Side-chain replacements in a minibinder for a Selenomonas DUF4314 protein

The target was a DUF4314 domain-containing protein from Selenomonas.

Target sequence: MKFLSREHIKILRKKYLAGTVVELISMEDTQAPPAGTLGMVWGVDGAGSILVCWRNGFFLSLIPEVDEFRIMKSVNKKSSHQQ

Starting minibinder: SEEEERRERLAMLIRRIVKRYVFQILRLVYPDPEEAKRQFLKIANKSPALAVQGAKKNVAERYGEISEEAKKRIEELLKEMEEEIEEVKKKESQ

Co-folded model of the target and the binder:
Amino acid sequence: MKFLSREHIKILRKKYLAGTVVELISMEDTQAPPAGTLGMVWGVDGAGSILVCWRNGFFLSLIPEVDEFRIMKSVNKKSSHQQ
Amino acid sequence: SEEEERRERLAMLIRRIVKRYVFQILRLVYPDPEEAKRQFLKIANKSPALAVQGAKKNVAERYGEISEEAKKRIEELLKEMEEEIEEVKKKESQ
């Protein structure tokens, strides 16, 4: 089950940069938006939750090892780090 | 262990619940969505207790600027948050 080390959080932060677009596939939460909803990643918190603002303006974080979702559009990490 | 995994899942769910309500509260405190986002991100990485404290501080600091309808909704949101957290805790203690 999920437990996140600092190394795992670093990996998540590199994978889910602010501006990343994700699509929800499924989530067990009464407040979940419909499957297929797109959202923008605002960051990854210190506990490994992916902070997402969904296109209808609602905020609902993703828990990577529990929720099902996919990246639709990534941010180019190498360009942002070189400068 | 299964017990530790349940405890960790509970902590993750509480963090998700708290952030959902904290953002809703900040949207009522700051009508400008970009300002609500900025204020939310200042407290989003904090523990659940500190994030709730941060939201309440924002409400207190801007109390006179918040409409009576929004104040009522903020009170409802805080109550709903605590009820949802208690329900999740009860499921874990069973």
């Amino acid at each position: 089950m999920k437990f996140l080390s600092r190394e795992h959080i670093k990996i998540l932060r590199k994978k889910y940069l602010a501006g990343t677009v994700v699509e929800l596939i499924s989530m067990e939460d009464t407040q979940a938006p419909p499957a297929g909803t797109l959202g923008m990643v605002w960051g990854v918190d210190g506990a490994g939750s992916i902070l997402v603002c969904w296109r209808n303006g609602f905020f609902l974080s993703l828990i990577p090892e529990v929720d099902e979702f996919r990246i639709m559009k990534s941010v180019n990490k190498k360009s942002s780090h070189q400068q | 262990s299964e017990e530790e995994e349940r405890r960790e899942r509970l902590a993750m769910l509480i963090r998700r619940i708290v952030k959902r309500y904290v953002f809703q509260i900040l949207r009522l405190v700051y009508p400008d969505p970009e300002e609500a986002k900025r204020q939310f991100l200042k407290i989003a990485n904090k523990s659940p207790a500190l994030a709730v404290q941060g939201a309440k501080k924002n409400v207190a600091e801007r109390y006179g600027e918040i409409s009576e309808e929004a104040k009522k909704r903020i009170e409802e949101l805080l109550k709903e948050m605590e009820e949802e957290i208690e329900e999740v805790k009860k499921k874990e203690s069973q």

Nothing was tested at the bench, so all structures and effects on binding described here are computed predictions.

1. The variant R20I ranked far worse than the starting design, which remained the template, the best design so far. In the binder's first helix, R20 had formed a salt bridge with target D29 and rested against target Q31. With isoleucine, the complex could not be modelled with confidence. A short, branched hydrocarbon probably suited this polar, acidic patch poorly.

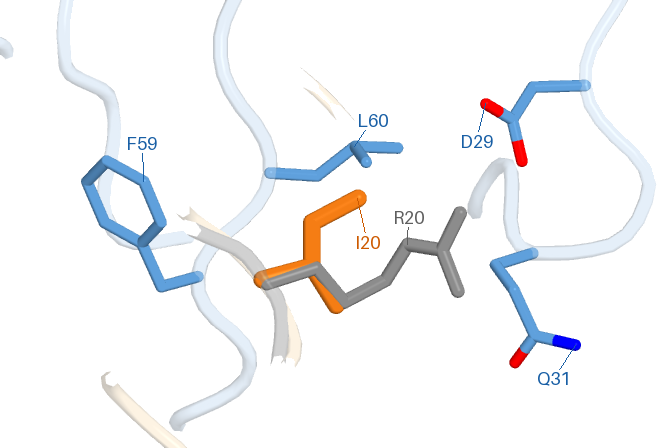
R20I near target D29, Q31, F59 and L60, with the variant laid onto the template's pose and, as in every close-up, the old side chain gray, the new one orange and target residues blue. Here and below, any dashes link polar atoms that lie close in one sampled model; a bond that most other predictions lack is treated as absent in the text.

2. Computed binding went down sharply with M12Y, also in the first helix. The methionine had lain against target I63, whereas the tyrosine variant had no reliable placement on the target. One reading is that a flexible, nonpolar chain fitted where a broad, rigid ring could not.

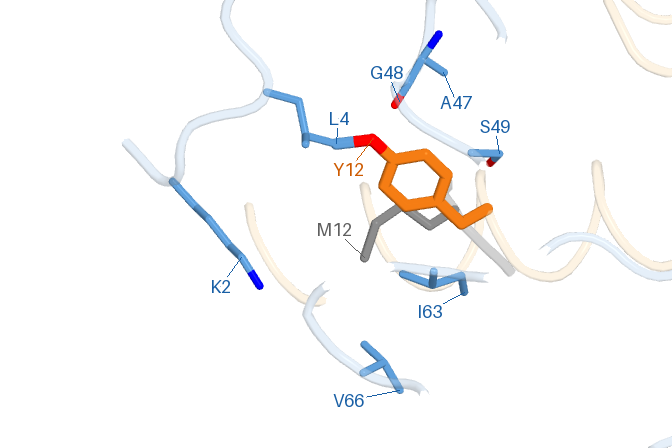
M12Y with nearby target residues, including A47, S49 and I63.

3. K37L, in the second helix, was predicted to be strongly deleterious. The lysine had packed against target W42, and leucine touched both W42 and target F59. Binder R15 also gained a salt bridge to target D45, but binder F23 and F40 lost contact with W42. The added hydrophobic contact may have come at the expense of the aromatic packing around it.

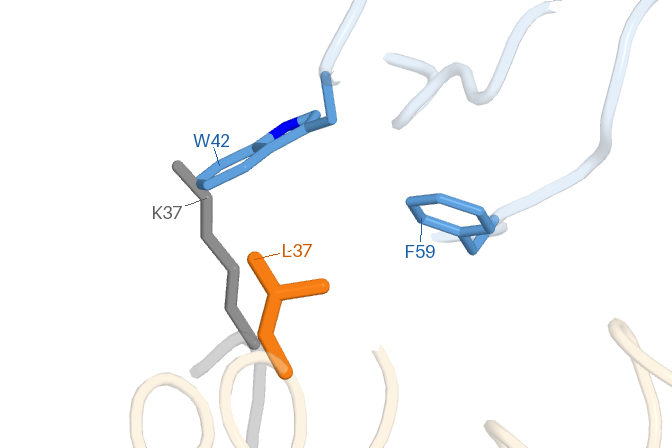
K37L beside target W42 and F59.

4. Replacing F23 with tyrosine, F23Y, was predicted to impair binding. Both rings reached from the first helix to W42 and F59 on the target's strands, so the contacts did not explain the decline. Possibly the added hydroxyl was unwelcome in these nonpolar surroundings.

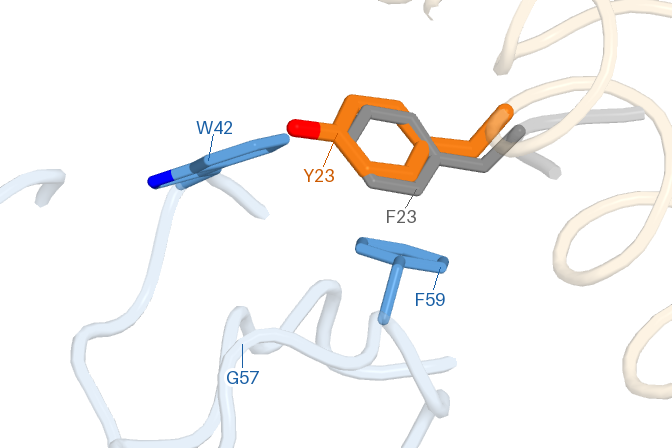
F23Y among target W42, G57 and F59.

5. R16S ranked far worse. From the first helix, R16 had packed against target M27, L60 and I63, formed salt bridges with target D29 and D67, and hydrogen-bonded to the backbone of target S61. Serine has neither the reach nor the charge for this network, a likely reason why no convincing complex emerged.

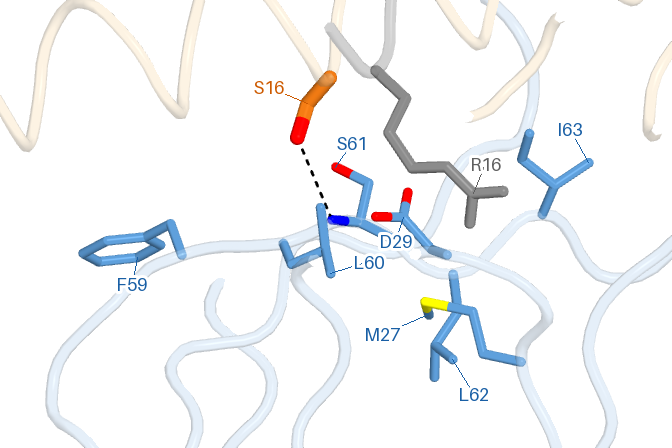
R16S with target residues including M27, D29, L60, S61 and I63.

6. K19N was predicted to boost binding greatly, and this variant became the template. In the first helix, K19 had packed against target D45 and L51 and made a salt bridge with D45. The shorter, neutral asparagine only grazed those residues and target F59. Meanwhile, binder R15 formed a salt bridge with D45, and binder M12 gained contact with target A47 and S49. Removing the lysine may have let the helix settle more comfortably, with R15 taking over the charge pairing.

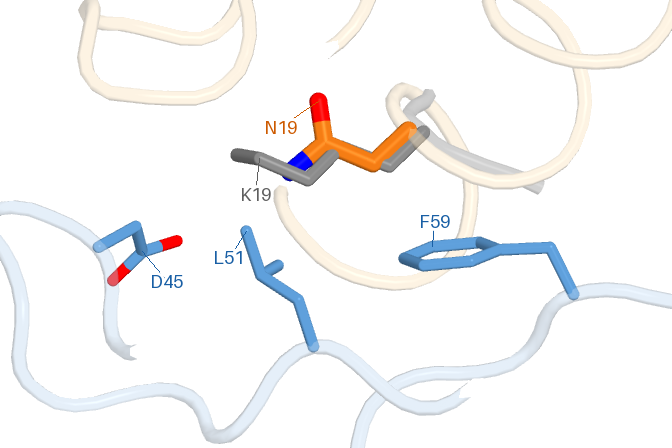
K19N near target D45, L51 and F59.

7. With R20E, computed binding fell steeply from that of the new template. Here R20 had been resting on target Q31, without its earlier salt bridge. Glutamate kept that contact, added a hydrogen bond to Q31 and touched target L60, but it also brought a negative charge close to target D29. Repulsion plausibly outweighed the gains. Together with R20I, this suggested a preference for a long, positive side chain.

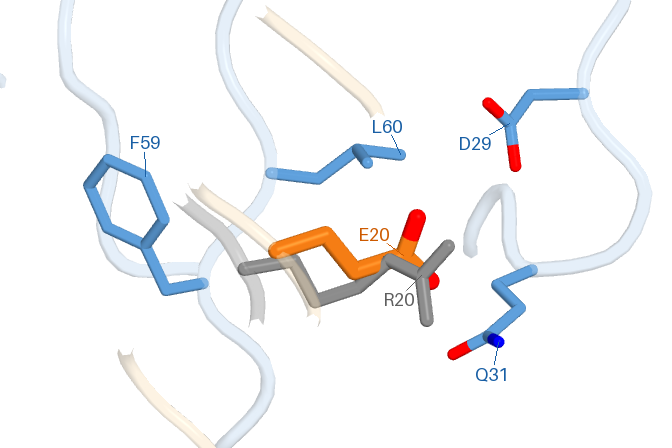
R20E near target D29, Q31, F59 and L60.

8. R16F was predicted to diminish binding severely. The template's arginine had retained its salt bridges to target D29 and D67 and its hydrogen bond to the S61 backbone, while the phenylalanine variant found no dependable binding arrangement. A large side chain was apparently not enough without the charge and hydrogen-bond donors.

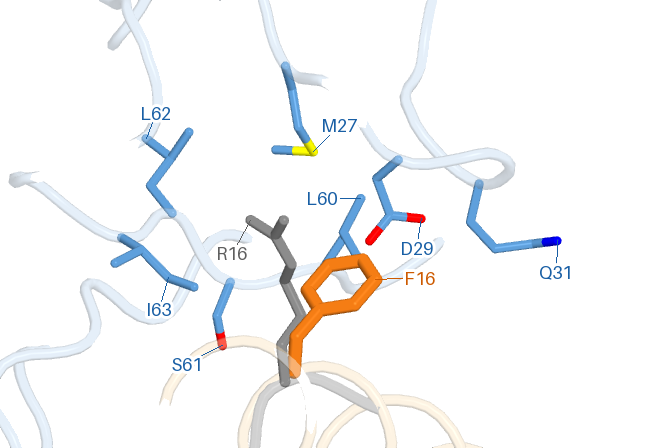
R16F laid onto the template's pose, with target residues including M27, D29, L60, S61 and I63.

9. The variant F23K ranked far worse. Lysine still lay against target W42 and F59, as the phenyl ring had. Elsewhere, binder N19 gained a hydrogen bond to target D45 and binder F40 reached target L51, but binder E8 lost target K2, and binder M12 lost target A47 and S49. A thin, charged chain was probably a poor substitute for a ring, and seemed to disturb packing farther along the helix.

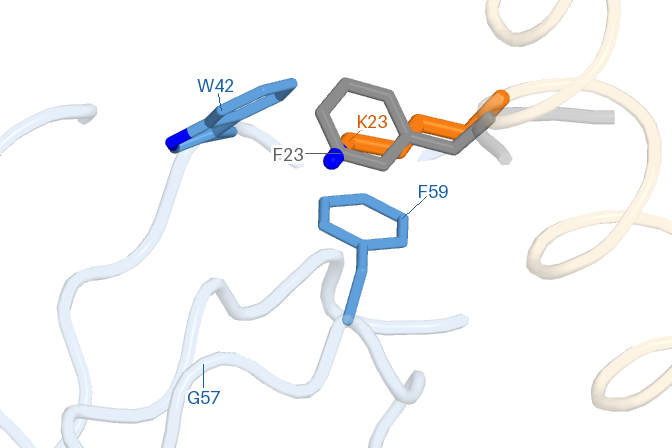
F23K among target W42, G57 and F59.

10. R16V was predicted to be highly deleterious. Valine could offer a little nonpolar surface, but none of arginine's polar links to target D29, D67 and S61, and the model could not place this variant confidently. Small polar, aromatic and branched replacements had now all fared alike, suggesting that the site needed arginine's combination of length and charge.

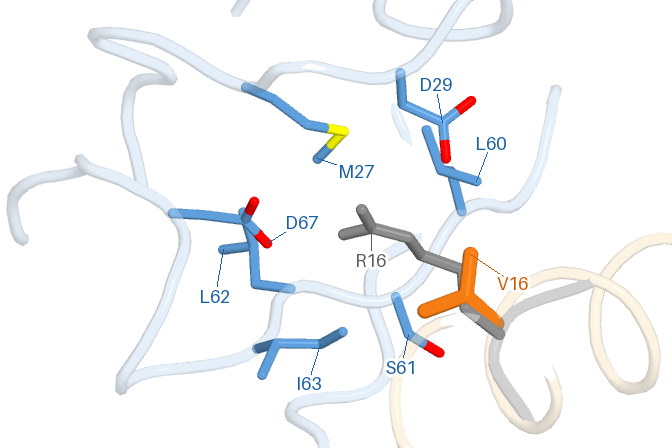
R16V laid onto the template's pose, with target residues including M27, D29, S61, I63 and D67.

11. Computed binding went up with E8V, which joined K19N in the template. Early in the first helix, E8 had touched target K2 and hydrogen-bonded to its backbone. Valine gave up that bond and packed against M1, K2 and F3 at the target's N-terminus. Binder R9 also gained contact with M1 and binder A11 with F3, although binder M12 lost target S49. The benefit likely came from giving the target's hydrophobic methionine and phenylalanine a nonpolar surface to lie on.

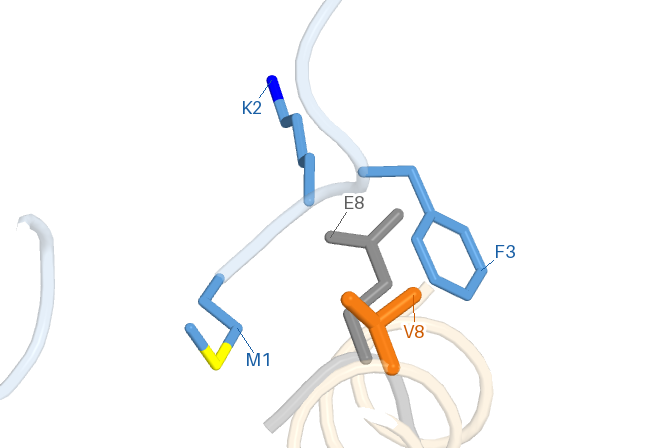
E8V beside target M1, K2 and F3.

12. Y63A was predicted to be neutral, and the template kept its tyrosine. This position in the binder's third helix made no persistent contact with the target as either residue, which was consistent with the small consequence of removing so large a ring.

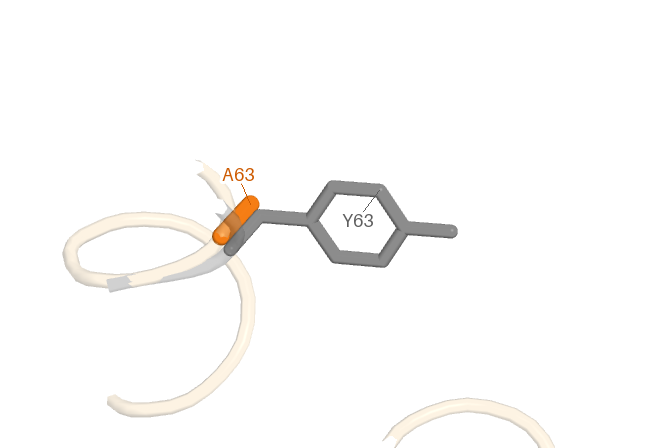
Y63A, with no target residue close enough to draw.

13. N45D, in a binder loop, ranked about level with the template and was not carried forward. Asparagine had hydrogen-bonded to target R13 and to the backbone of target G46, while touching target D45. Aspartate kept the G46 and D45 contacts and turned the R13 interaction into a salt bridge. Any gain may have been offset by the cost of placing an acid near the target's own D45.

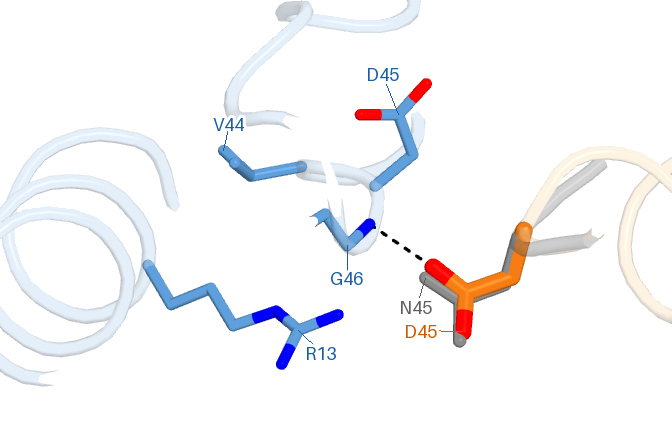
N45D on the binder, near target R13, V44, D45 and G46.

14. F23Q was predicted to impair binding heavily. Unlike phenylalanine, glutamine missed target W42, instead touching target F58 and F59 and hydrogen-bonding to the F59 backbone. Contacts shifted along the helix: binder R9 moved from target M1 to V66, binder L13 met target I63, and binder R20 regained its salt bridge to target D29. Binder A11 and R15 lost target F3 and A47, respectively. Losing the ring appeared to let the binder slip into a less favorable position.

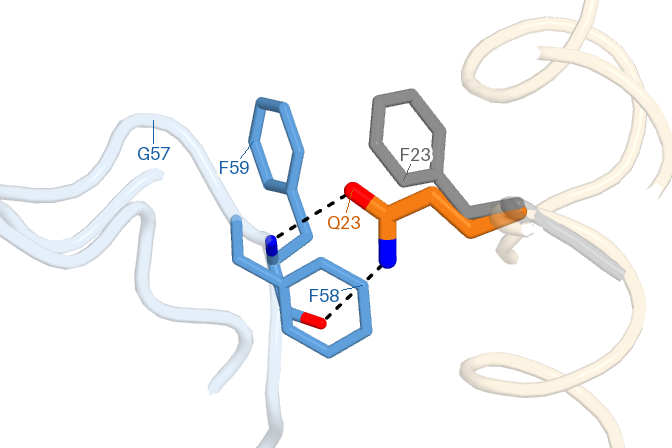
F23Q near target G57, F58 and F59, with the old binder laid onto the new pose.

15. Computed binding was essentially unchanged by Q53E, so the template stayed as it was. Neither glutamine nor glutamate at this third-helix position had a lasting contact with the target, and the added charge presumably sat too far away to matter.

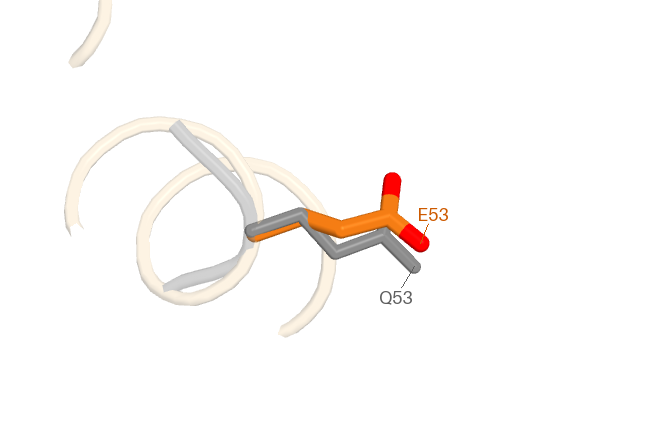
Q53E, with no target residue near enough to show.

16. The replacement F40W ranked worse. From the second helix, F40 had packed against target W42 and F59. Tryptophan kept both and also reached target L51, but the neighboring binder residue L41 lost its contact with W42. The larger ring may have crowded a cluster that phenylalanine already filled well.

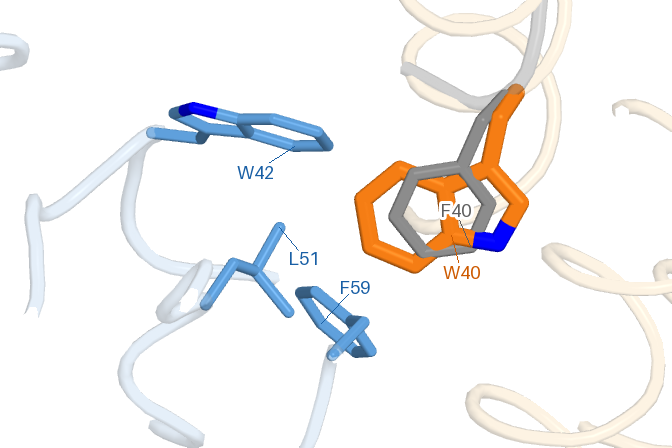
F40W beside target W42, L51 and F59.

17. L41A was predicted to diminish binding markedly. This second-helix leucine had rested on target W42, and trimming it to a methyl group left the position of the whole binder uncertain. Its contact had looked modest, but it may have been needed to complete the nonpolar cover over the tryptophan.

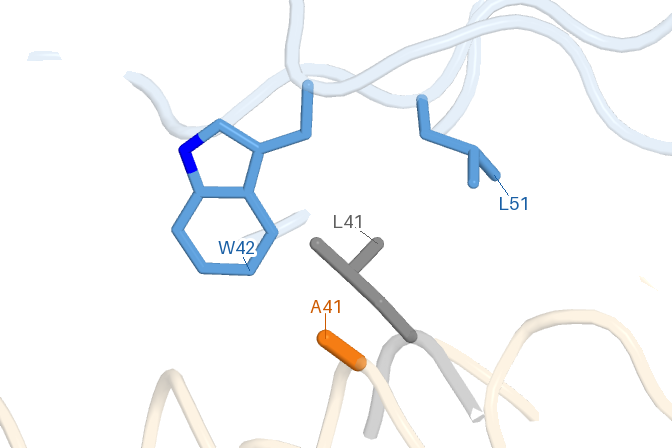
L41A near target W42 and L51.

18. Computed binding dropped substantially with F40R. Arginine touched target L51 but abandoned the phenylalanine's partners, target W42 and F59. Binder N19 gained hydrogen bonds to target D45 and S61, while binder A11 lost target F3 and binder N45 lost its packing on target D45. The new polar bonds apparently could not make up for the missing ring. As with F40W, reaching L51 brought no net benefit.

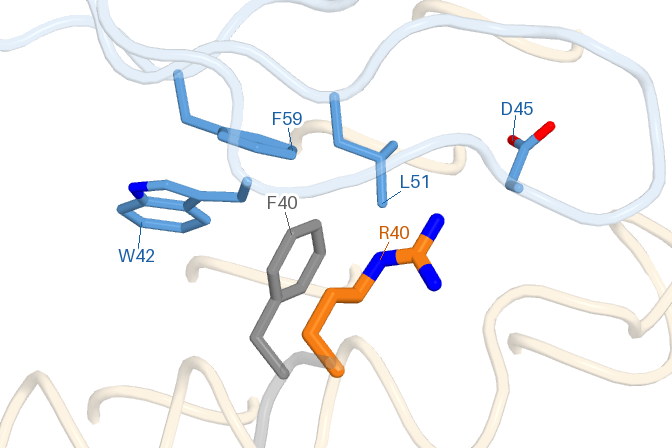
F40R among target W42, D45, L51 and F59.

The best design overall carried K19N and E8V. It ranked far better than the starting design, and its interface was modelled with confidence.

Final minibinder: SEEEERRVRLAMLIRRIVNRYVFQILRLVYPDPEEAKRQFLKIANKSPALAVQGAKKNVAERYGEISEEAKKRIEELLKEMEEEIEEVKKKESQ

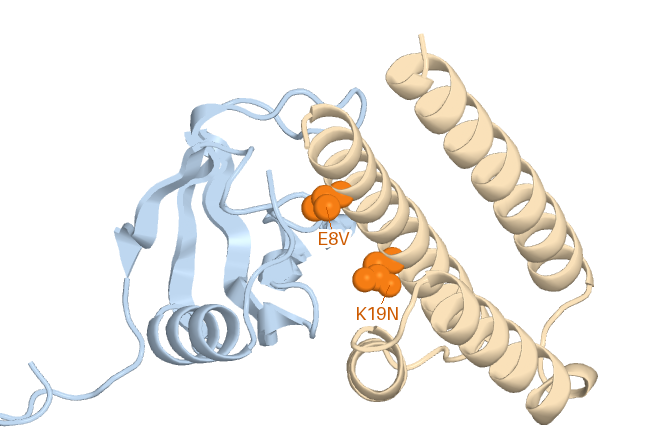
The whole final complex, with the target pale blue, the binder pale orange and the side chains that differ from the start shown as orange spheres.

Against this target, the predictions favored a closely fitted cover over target W42 and F59, built from binder F23, F40 and L41, with K37 alongside. Phenylalanine was preferred at 23 and 40, where larger rings ranked worse and polar or charged chains far worse. Shrinking L41 or turning K37 into leucine was also strongly disfavored.

At the target's acidic residues, the predictions favored well-placed arginines. Binder R16 paired with D29 and D67 and bonded to the S61 backbone, and none of its tested replacements was tolerated. Binder R20, beside target Q31, fared much better than isoleucine or glutamate. Target D45 was served by binder R15, with a short, neutral asparagine preferred to lysine at binder position 19.

Toward the start of the first helix, the predictions favored valine over glutamate at 8, against target M1 and F3, and flexible methionine over tyrosine at 12, against target M1, A47 and I63. Binder position 45 accepted either asparagine or aspartate, and the replacements at 53 and 63, away from the target, made little difference. The predictions argued above all against removing R16, placing an acid near target D29, and disturbing the packing around target W42, even when a replacement offered a new contact in return.